Side-chain substitutions in a minibinder for a Sel1 repeat protein

The target is a Sel1 repeat family protein from Rhodospirillales.

Target sequence: MGSTLAANFNMGLDAAKKGDYAGALLQWVPLAEQGDTTAQINLGVMYEDGKGVPKNYQTAVKWYKLAAEQGDQRAQINLGLMYAKGKGVKSDNISAHMWWSVAAVNGDEDASSNIAIITKQMRAEDIRKAQKLAHECILRRYKGC

Starting binder sequence: MTEEDKEEDRRLERAVKYLIGMAERFLKKAAKSIRKNGKLSEELQQELEEMKTFAAAILEFYERMLEKRRRRRRR

The predicted pose of the binder on its target:
């Protein structure tokens, strides 16, 4: 047995299941710093929920955004929720719709459902703007969106 | 020393090494922010809080490791 990225991640998951969030952080912080999107999402969830860390929505958004900009659909969906609810960012239905539209192009049905819901709360002009921003985001390979 | 003990030591060393790197990068940015603005930016304050959280996790892991090894010696 040798340490691998998958083995290191799984040690963090096992620790978190037992309530050992210190052990989870020891595994996931280095992985997230190296760009592992699953570790980044898990740190985001820890900060969003205040598990093992003081709750901090801004930090959760930071980790979700790093993963979303790497094309991770789970993070794109979570980031959209943060914008829709104004958690750690100013509430912004255009940004929420944009991120969910990006995730939906990659085939995510939860993103499509979220779009349908938020569209009922948006003006047509804002929907069109969100769609345009999503296309531009994809052209930039998810960077700077 | 067991293989589990060796792995714990490697995990702790790796985590400390990452914290040192984080601190070095932070200090460079903090000095610039203080020189320019007389204070830490909001982003740097957030980064500092993340470093404090990771340091606390390292300490907790270390203390648990020591307690586990102490219990084993009572055999």
């Amino acid at each position: 047995m040798g340490s691998t990225l998958a083995a290191n991640f799984n040690m963090g998951l096992d620790a978190a299941k037992k309530g050992d969030y210190a052990g989870a952080l020891l595994q996931w912080v280095p992985l997230a710093e190296q760009g592992d999107t699953t570790a980044q999402i898990n740190l985001g969830v820890m900060y969003e929920d205040g598990k093992g860390v003081p709750k901090n929505y801004q930090t959760a958004v930071k980790w979700y955004k790093l993963a979303a900009e790497q094309g991770d659909q789970r993070a794109q969906i979570n980031l959209g929720l943060m914008y829709a609810k104004g958690k750690g960012v100013k509430s912004d239905n255009i940004s929420a719709h944009m991120w969910w539209s990006v995730a939906a192009v990659n085939g995510d049905e939860d993103a499509s459902s979220n779009i349908a819901i938020i569209t009922k709360q948006m003006r047509a002009e804002d929907i069109r703007k969100a769609q345009k921003l999503a296309h531009e985001c994809i052209l930039r390979r998810y960077k700077g969106c | 020393m067991t293989e589990e003990d060796k792995e714990e030591d490697r995990r702790l060393e790796r985590a400390v090494k990452y914290l040192i790197g984080m601190a070095e990068r932070f200090l460079k940015k903090a000095a610039k922010s203080i020189r320019k603005n007389g204070k830490l930016s909001e982003e740097l304050q957030q980064e500092l809080e993340e470093m404090k959280t990771f340091a606390a996790a390292i300490l907790e892991f270390y203390e648990r490791m020591l307690e586990k090894r102490r219990r084993r010696r009572r055999r």

Binding has not been measured, and every structure and outcome described here is a computed prediction.

1. The first mutant combines A57→V and E60→Q in binder helix 2, where A57 rests against target A22 and L25, and E60 against A22. Relative to the starting design, which serves as the baseline, predicted affinity decreases. No reliable bound arrangement emerges. Valine may be too bulky for the alanine's space, but the two effects cannot be separated. Neither substitution is kept.

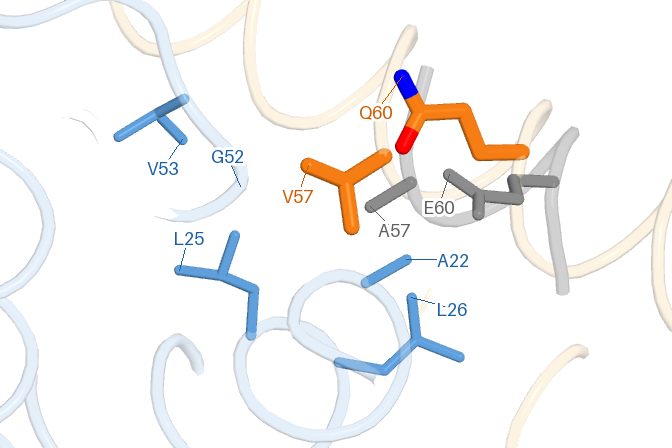
A57→V and E60→Q, with old side chains in gray, new ones in orange, and target A22, L25, L26, G52 and V53 in blue. In every panel, a dashed line is a polar contact in that particular model; a bond that most other predictions lack is treated as absent in the text.

2. Binder R25, in helix 1, forms a salt bridge with target E33, while F54, in helix 2, lies against target V29 and P30. Making R25→L and F54→V together is predicted to weaken binding greatly. The binder can no longer be placed with confidence. Losing the charge pair, the broad aromatic surface or both could be responsible, and the baseline stands.

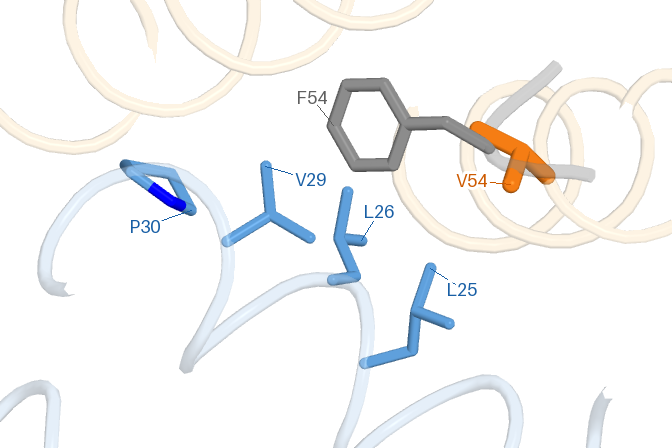
F54→V beside target L25, L26, V29 and P30.

3. E7→D shortens an acidic side chain in binder helix 1 that grazes target M11. The prediction is no change in binding. Aspartate makes the same marginal contact, suggesting that length matters little here, and E7 stays.

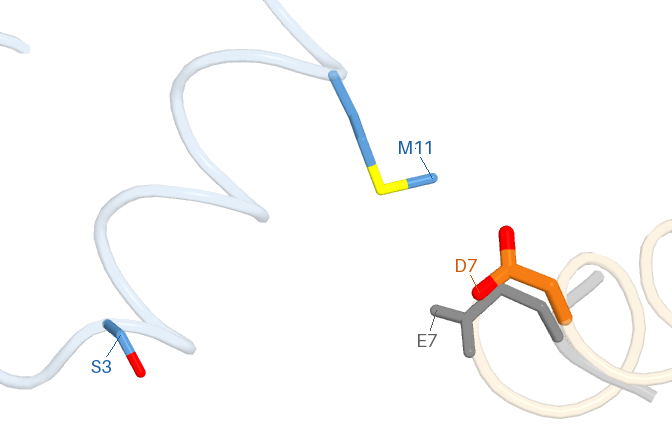
E7→D near target S3 and M11.

4. E7→K reverses the charge of the same binder residue at the edge of target M11. Predicted affinity is essentially unaltered. Lysine finds no lasting partner, and binder Q46 loses touch with target Q58. Charge at this peripheral site appears unimportant, and the substitution is not adopted.

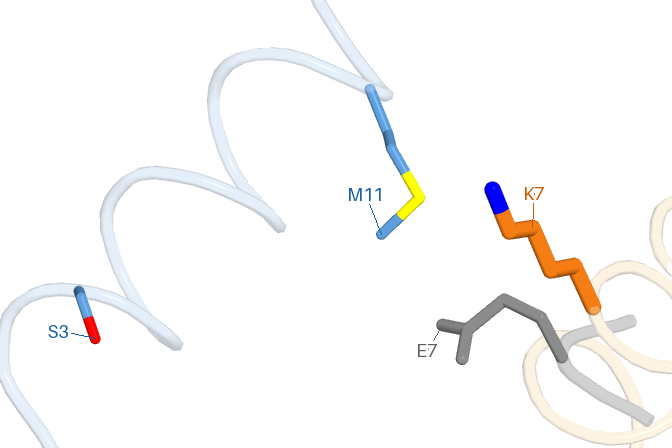
E7→K near target S3 and M11.

5. F61→Y adds a hydroxyl to a ring in binder helix 2 that leans on target L26. Modelled affinity is maintained relative to the baseline. Tyrosine meets the same leucine and gains no hydrogen bond, so the ring probably does the work. The baseline keeps F61.

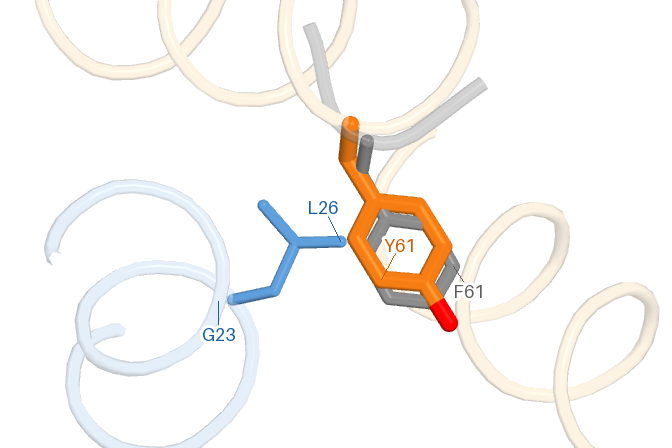
F61→Y beside target G23 and L26.

6. A57→L places a longer hydrophobic side chain where the binder's alanine meets target A22 and L25. This substitution is predicted to weaken binding severely, and no dependable complex is obtained. Together with mutant 1, the result suggests that the helices approach too closely here to admit much more than a methyl group. A57 is retained.

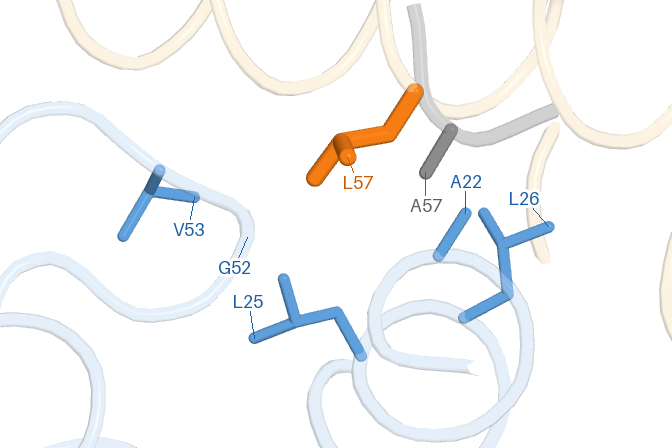
A57→L among target A22, L25, L26, G52 and V53.

7. F54→Y adds a hydroxyl to the binder ring that covers target V29 and P30. The prediction is a gain in binding. Tyrosine keeps those contacts, reaches target L25 and L26, and hydrogen-bonds to the L26 backbone. Elsewhere, binder Y18 gains a hydrogen bond to target E33, while Q46 leaves target Q58. Broader packing with a satisfied hydroxyl may explain the benefit in this setting. The mutant becomes the baseline.

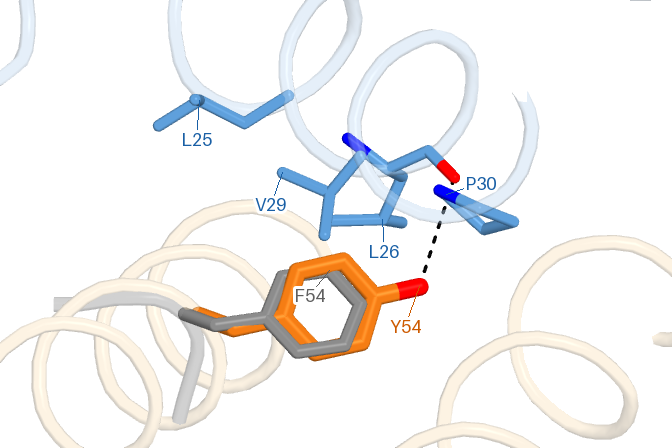
F54→Y beside target L25, L26, V29 and P30.

8. R25→K and E50→D both conserve charge. Binder R25 pairs with target E33, while E50, in helix 2, touches target T59, forms a salt bridge with K62 and hydrogen-bonds to W63. Predicted affinity is compromised. K25 has no stable partner, and D50 keeps only the salt bridge. Binder Q46 also loses its hydrogen bond to target T59, and Y54 its contact with target L25. Reach and geometry seem to matter beyond charge, although either substitution could be responsible. Both are discarded.

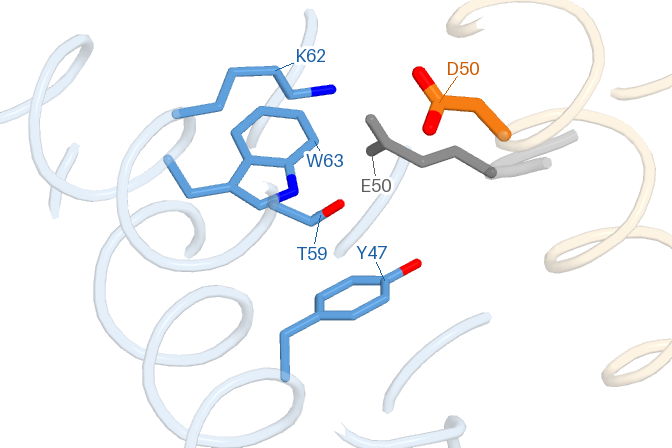
E50→D among target Y47, T59, K62 and W63.

9. T53→V exchanges a hydroxyl for a methyl group in binder helix 2, where the threonine contacts the target's own V53, a loop residue. Predicted affinity increases over the baseline. The new valine holds the same contact, although binder Y54 slips off target P30. A nonpolar group of nearly the same shape probably suits this hydrophobic neighbor better. The substitution is carried forward.

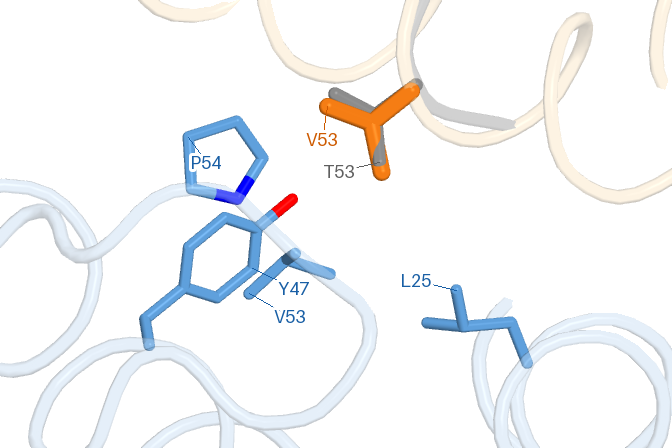
Binder T53→V among target L25, Y47, V53 and P54.

10. V53→I enlarges the binder valine that now faces target V53. The substitution is predicted to weaken binding. Isoleucine reaches target Y47 and P54 as well, while binder E50 loses its hydrogen bond to target W63. Wider contact need not mean a better fit, and the extra bulk may displace neighboring groups. Valine stays.

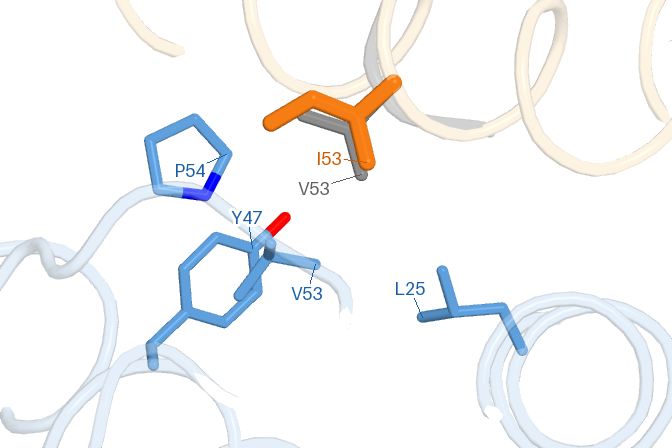
Binder V53→I among target L25, Y47, V53 and P54.

11. R11→T shortens a residue in binder helix 1 that, in the current baseline, lies against target Q27 and hydrogen-bonds to the backbone of G23. The computed result is a gain in binding. Threonine rests on target L26 and hydrogen-bonds to Q27. Binder R14 also bonds to Q27 and F61 reaches G23, although the bond from E50 to target W63 is lost. The smaller residue may let the helices settle together more closely. This mutant is the new baseline.

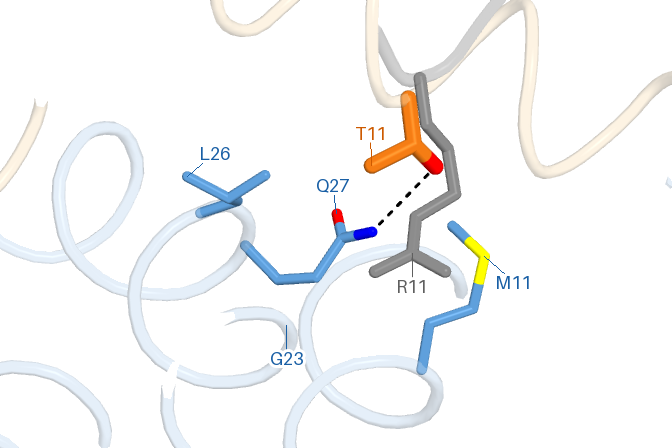
R11→T near target M11, G23, L26 and Q27.

12. R64→P replaces an arginine in binder helix 2 that lies against the target loop residue D20 and forms a salt bridge with it. Predicted affinity is severely compromised. Proline makes no lasting target contact, and binder F61 leaves target G23, though A57 gains contact with target L26. Proline removes the charge and lacks the backbone NH needed for helical hydrogen bonding, so both effects may contribute. R64 is retained.

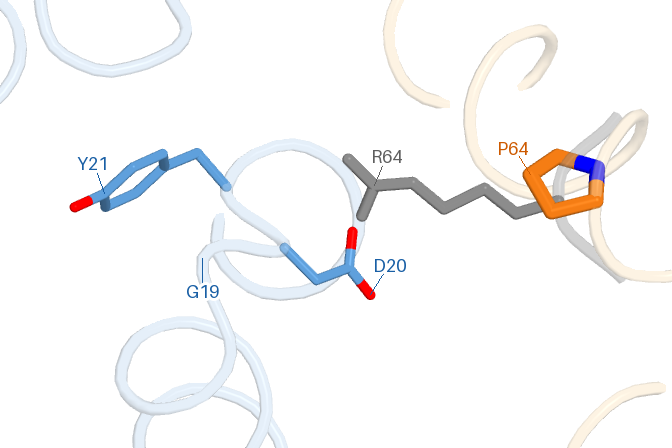
R64→P beside target G19, D20 and Y21.

13. Y54→F removes the hydroxyl from the binder tyrosine, which now touches target L26 and V29 and bonds to the L26 backbone. Predicted affinity is maintained against the baseline. Phenylalanine loses that bond but covers L26, V29 and P30. Binder E50 regains its bond to target W63, while R64 packs less closely against target D20. These shifts may offset one another, so the advantage seen in mutant 7 seems to depend on context. Y54 stays.

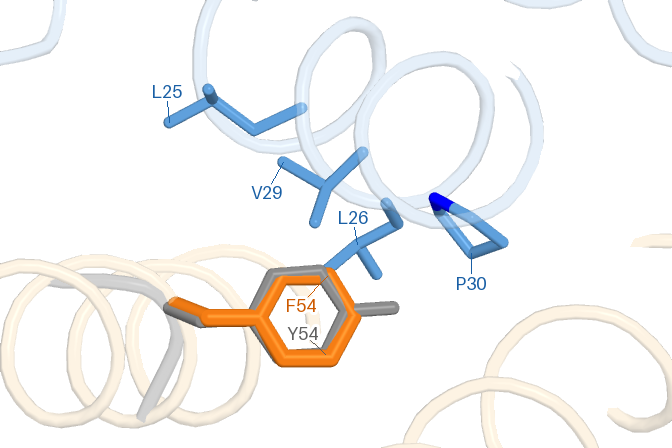
Y54→F beside target L25, L26, V29 and P30.

14. E50→Y puts a neutral aromatic ring in place of the binder glutamate that touches target T59 and pairs with K62. The substitution is predicted to weaken binding. Tyrosine lies against target E33 and W63 and hydrogen-bonds to E33. Meanwhile, binder R25 loses its salt bridge to E33, and Q46 its bond to T59. The new contacts apparently fail to repay the disruption of this polar network, and E50 is kept.

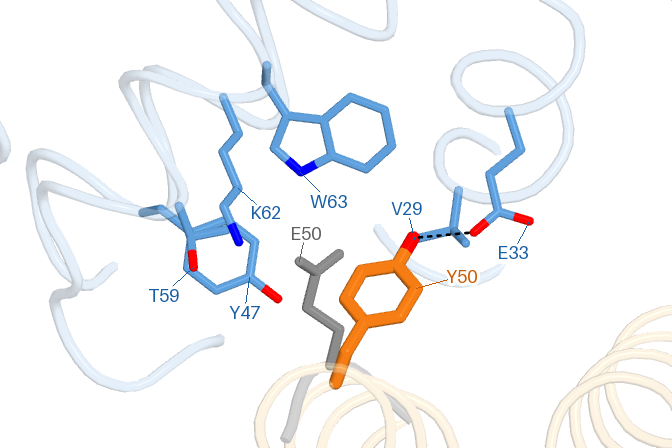
E50→Y among target V29, E33, Y47, T59, K62 and W63.

15. Y18→H and F61→Y alter a ring on each binder helix. Y18 contacts target P30 and E33 and hydrogen-bonds to the latter, while F61 covers target G23 and L26. Predicted affinity is improved. H18 keeps the P30 contact and the E33 bond, Y61 keeps the phenylalanine's partners, and binder E50 regains its bond to target W63. The neutral result of mutant 5 hints that the compact histidine helps, but that baseline differs, so the credit remains uncertain. Both substitutions are carried forward.

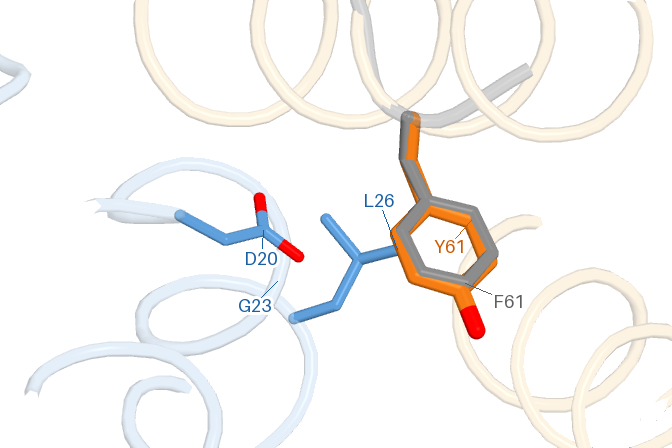
F61→Y near target D20, G23 and L26.

16. E8→D shortens a residue in binder helix 1 that has no persistent contact with the target. Predicted affinity is unaltered. Aspartate also finds no partner, which probably explains the indifference, and the baseline keeps E8.

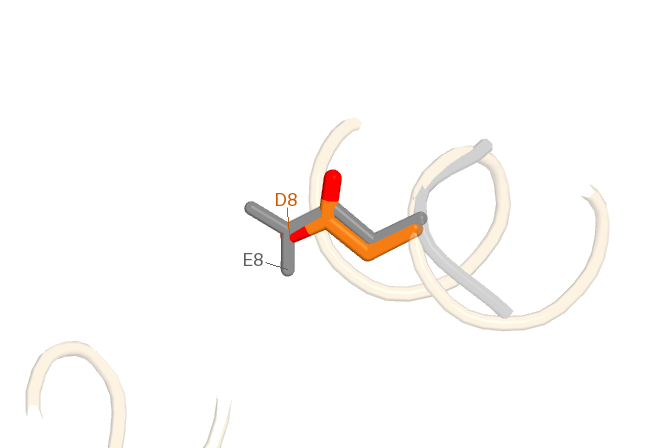
E8→D, with no target residue close enough to be drawn.

17. H18→L and E60→F make two binder positions hydrophobic. H18 touches target P30 and bonds to E33, while E60 rests on target A22. Predicted affinity decreases from the baseline. L18 contacts target V29, P30 and E33 without the hydrogen bond, and F60 still meets A22. Binder Q46 regains target Q58, but R25 loses its salt bridge, and Y54 loses its backbone bond and P30 contact. The lost polar interactions may explain the decline, though neither substitution is tested alone. Neither is kept.

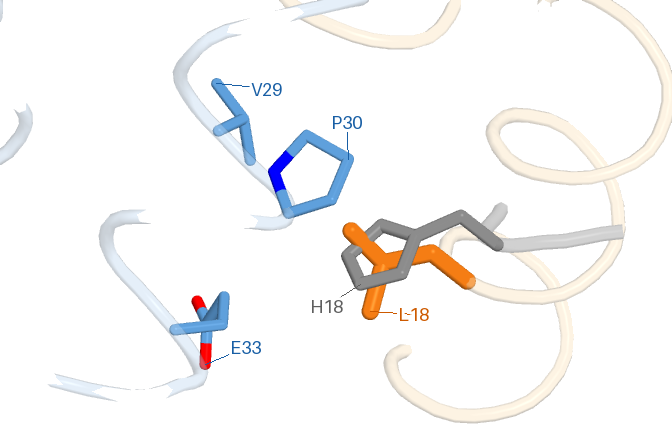
H18→L beside target V29, P30 and E33.

18. L27→G removes a side chain from binder helix 1 that makes no sustained target contact. The substitution is predicted to leave binding about as it is. Glycine makes no contact either, and binder I58 loses touch with target L26. The position appears to lie outside the interface, although glycine generally destabilizes helices. L27 is retained.

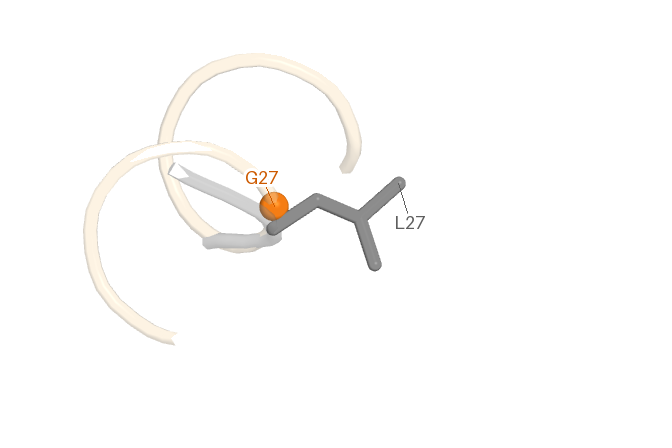
L27→G, with no target residue close enough to be drawn.

The best design overall is mutant 15, which carries R11→T, Y18→H, T53→V, F54→Y and F61→Y. Its interface is modelled with confidence, and it is predicted to bind far better than the starting design.

Final binder sequence: MTEEDKEEDRTLERAVKHLIGMAERFLKKAAKSIRKNGKLSEELQQELEEMKVYAAAILEYYERMLEKRRRRRRR

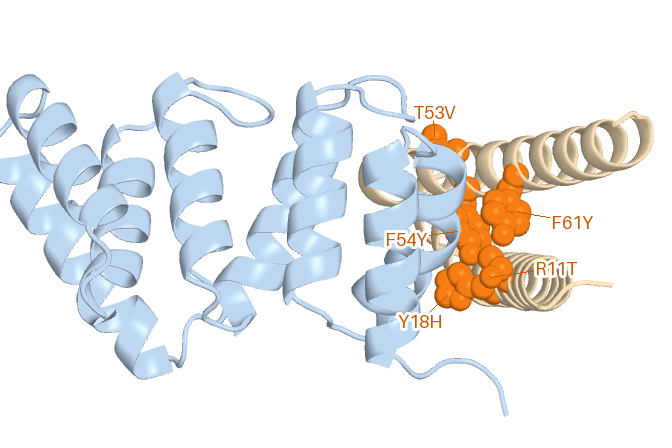
The final complex, with the target in pale blue, the binder in pale orange, and side chains that differ from the start as orange spheres.

For this target, the predictions favor closely fitted nonpolar packing over the helical surface from A22 to P30. Binder T11, A15, Y54, I58 and Y61 gather around target L26. Positions 54 and 61 suit aromatic rings, with tyrosine at least matching phenylalanine. Position 57 favors alanine, position 53 favors valine over both threonine and isoleucine, and position 11 favors a short polar threonine that can bond to target Q27.

Around this core, the favored designs keep polar partners of suitable reach: a hydrogen-bonding ring at binder position 18 and arginine at 25 for target E33, glutamine at 46 for target T59, glutamate at 50 for target K62 and W63, and arginine at 64 for target D20. Binder positions 7, 8 and 27 tolerate the substitutions tried. The predictions argue against added bulk at 57, an aromatic ring at 50, proline at 64, and combinations that remove the ring at 54 or break up the polar contacts around target E33 and K62.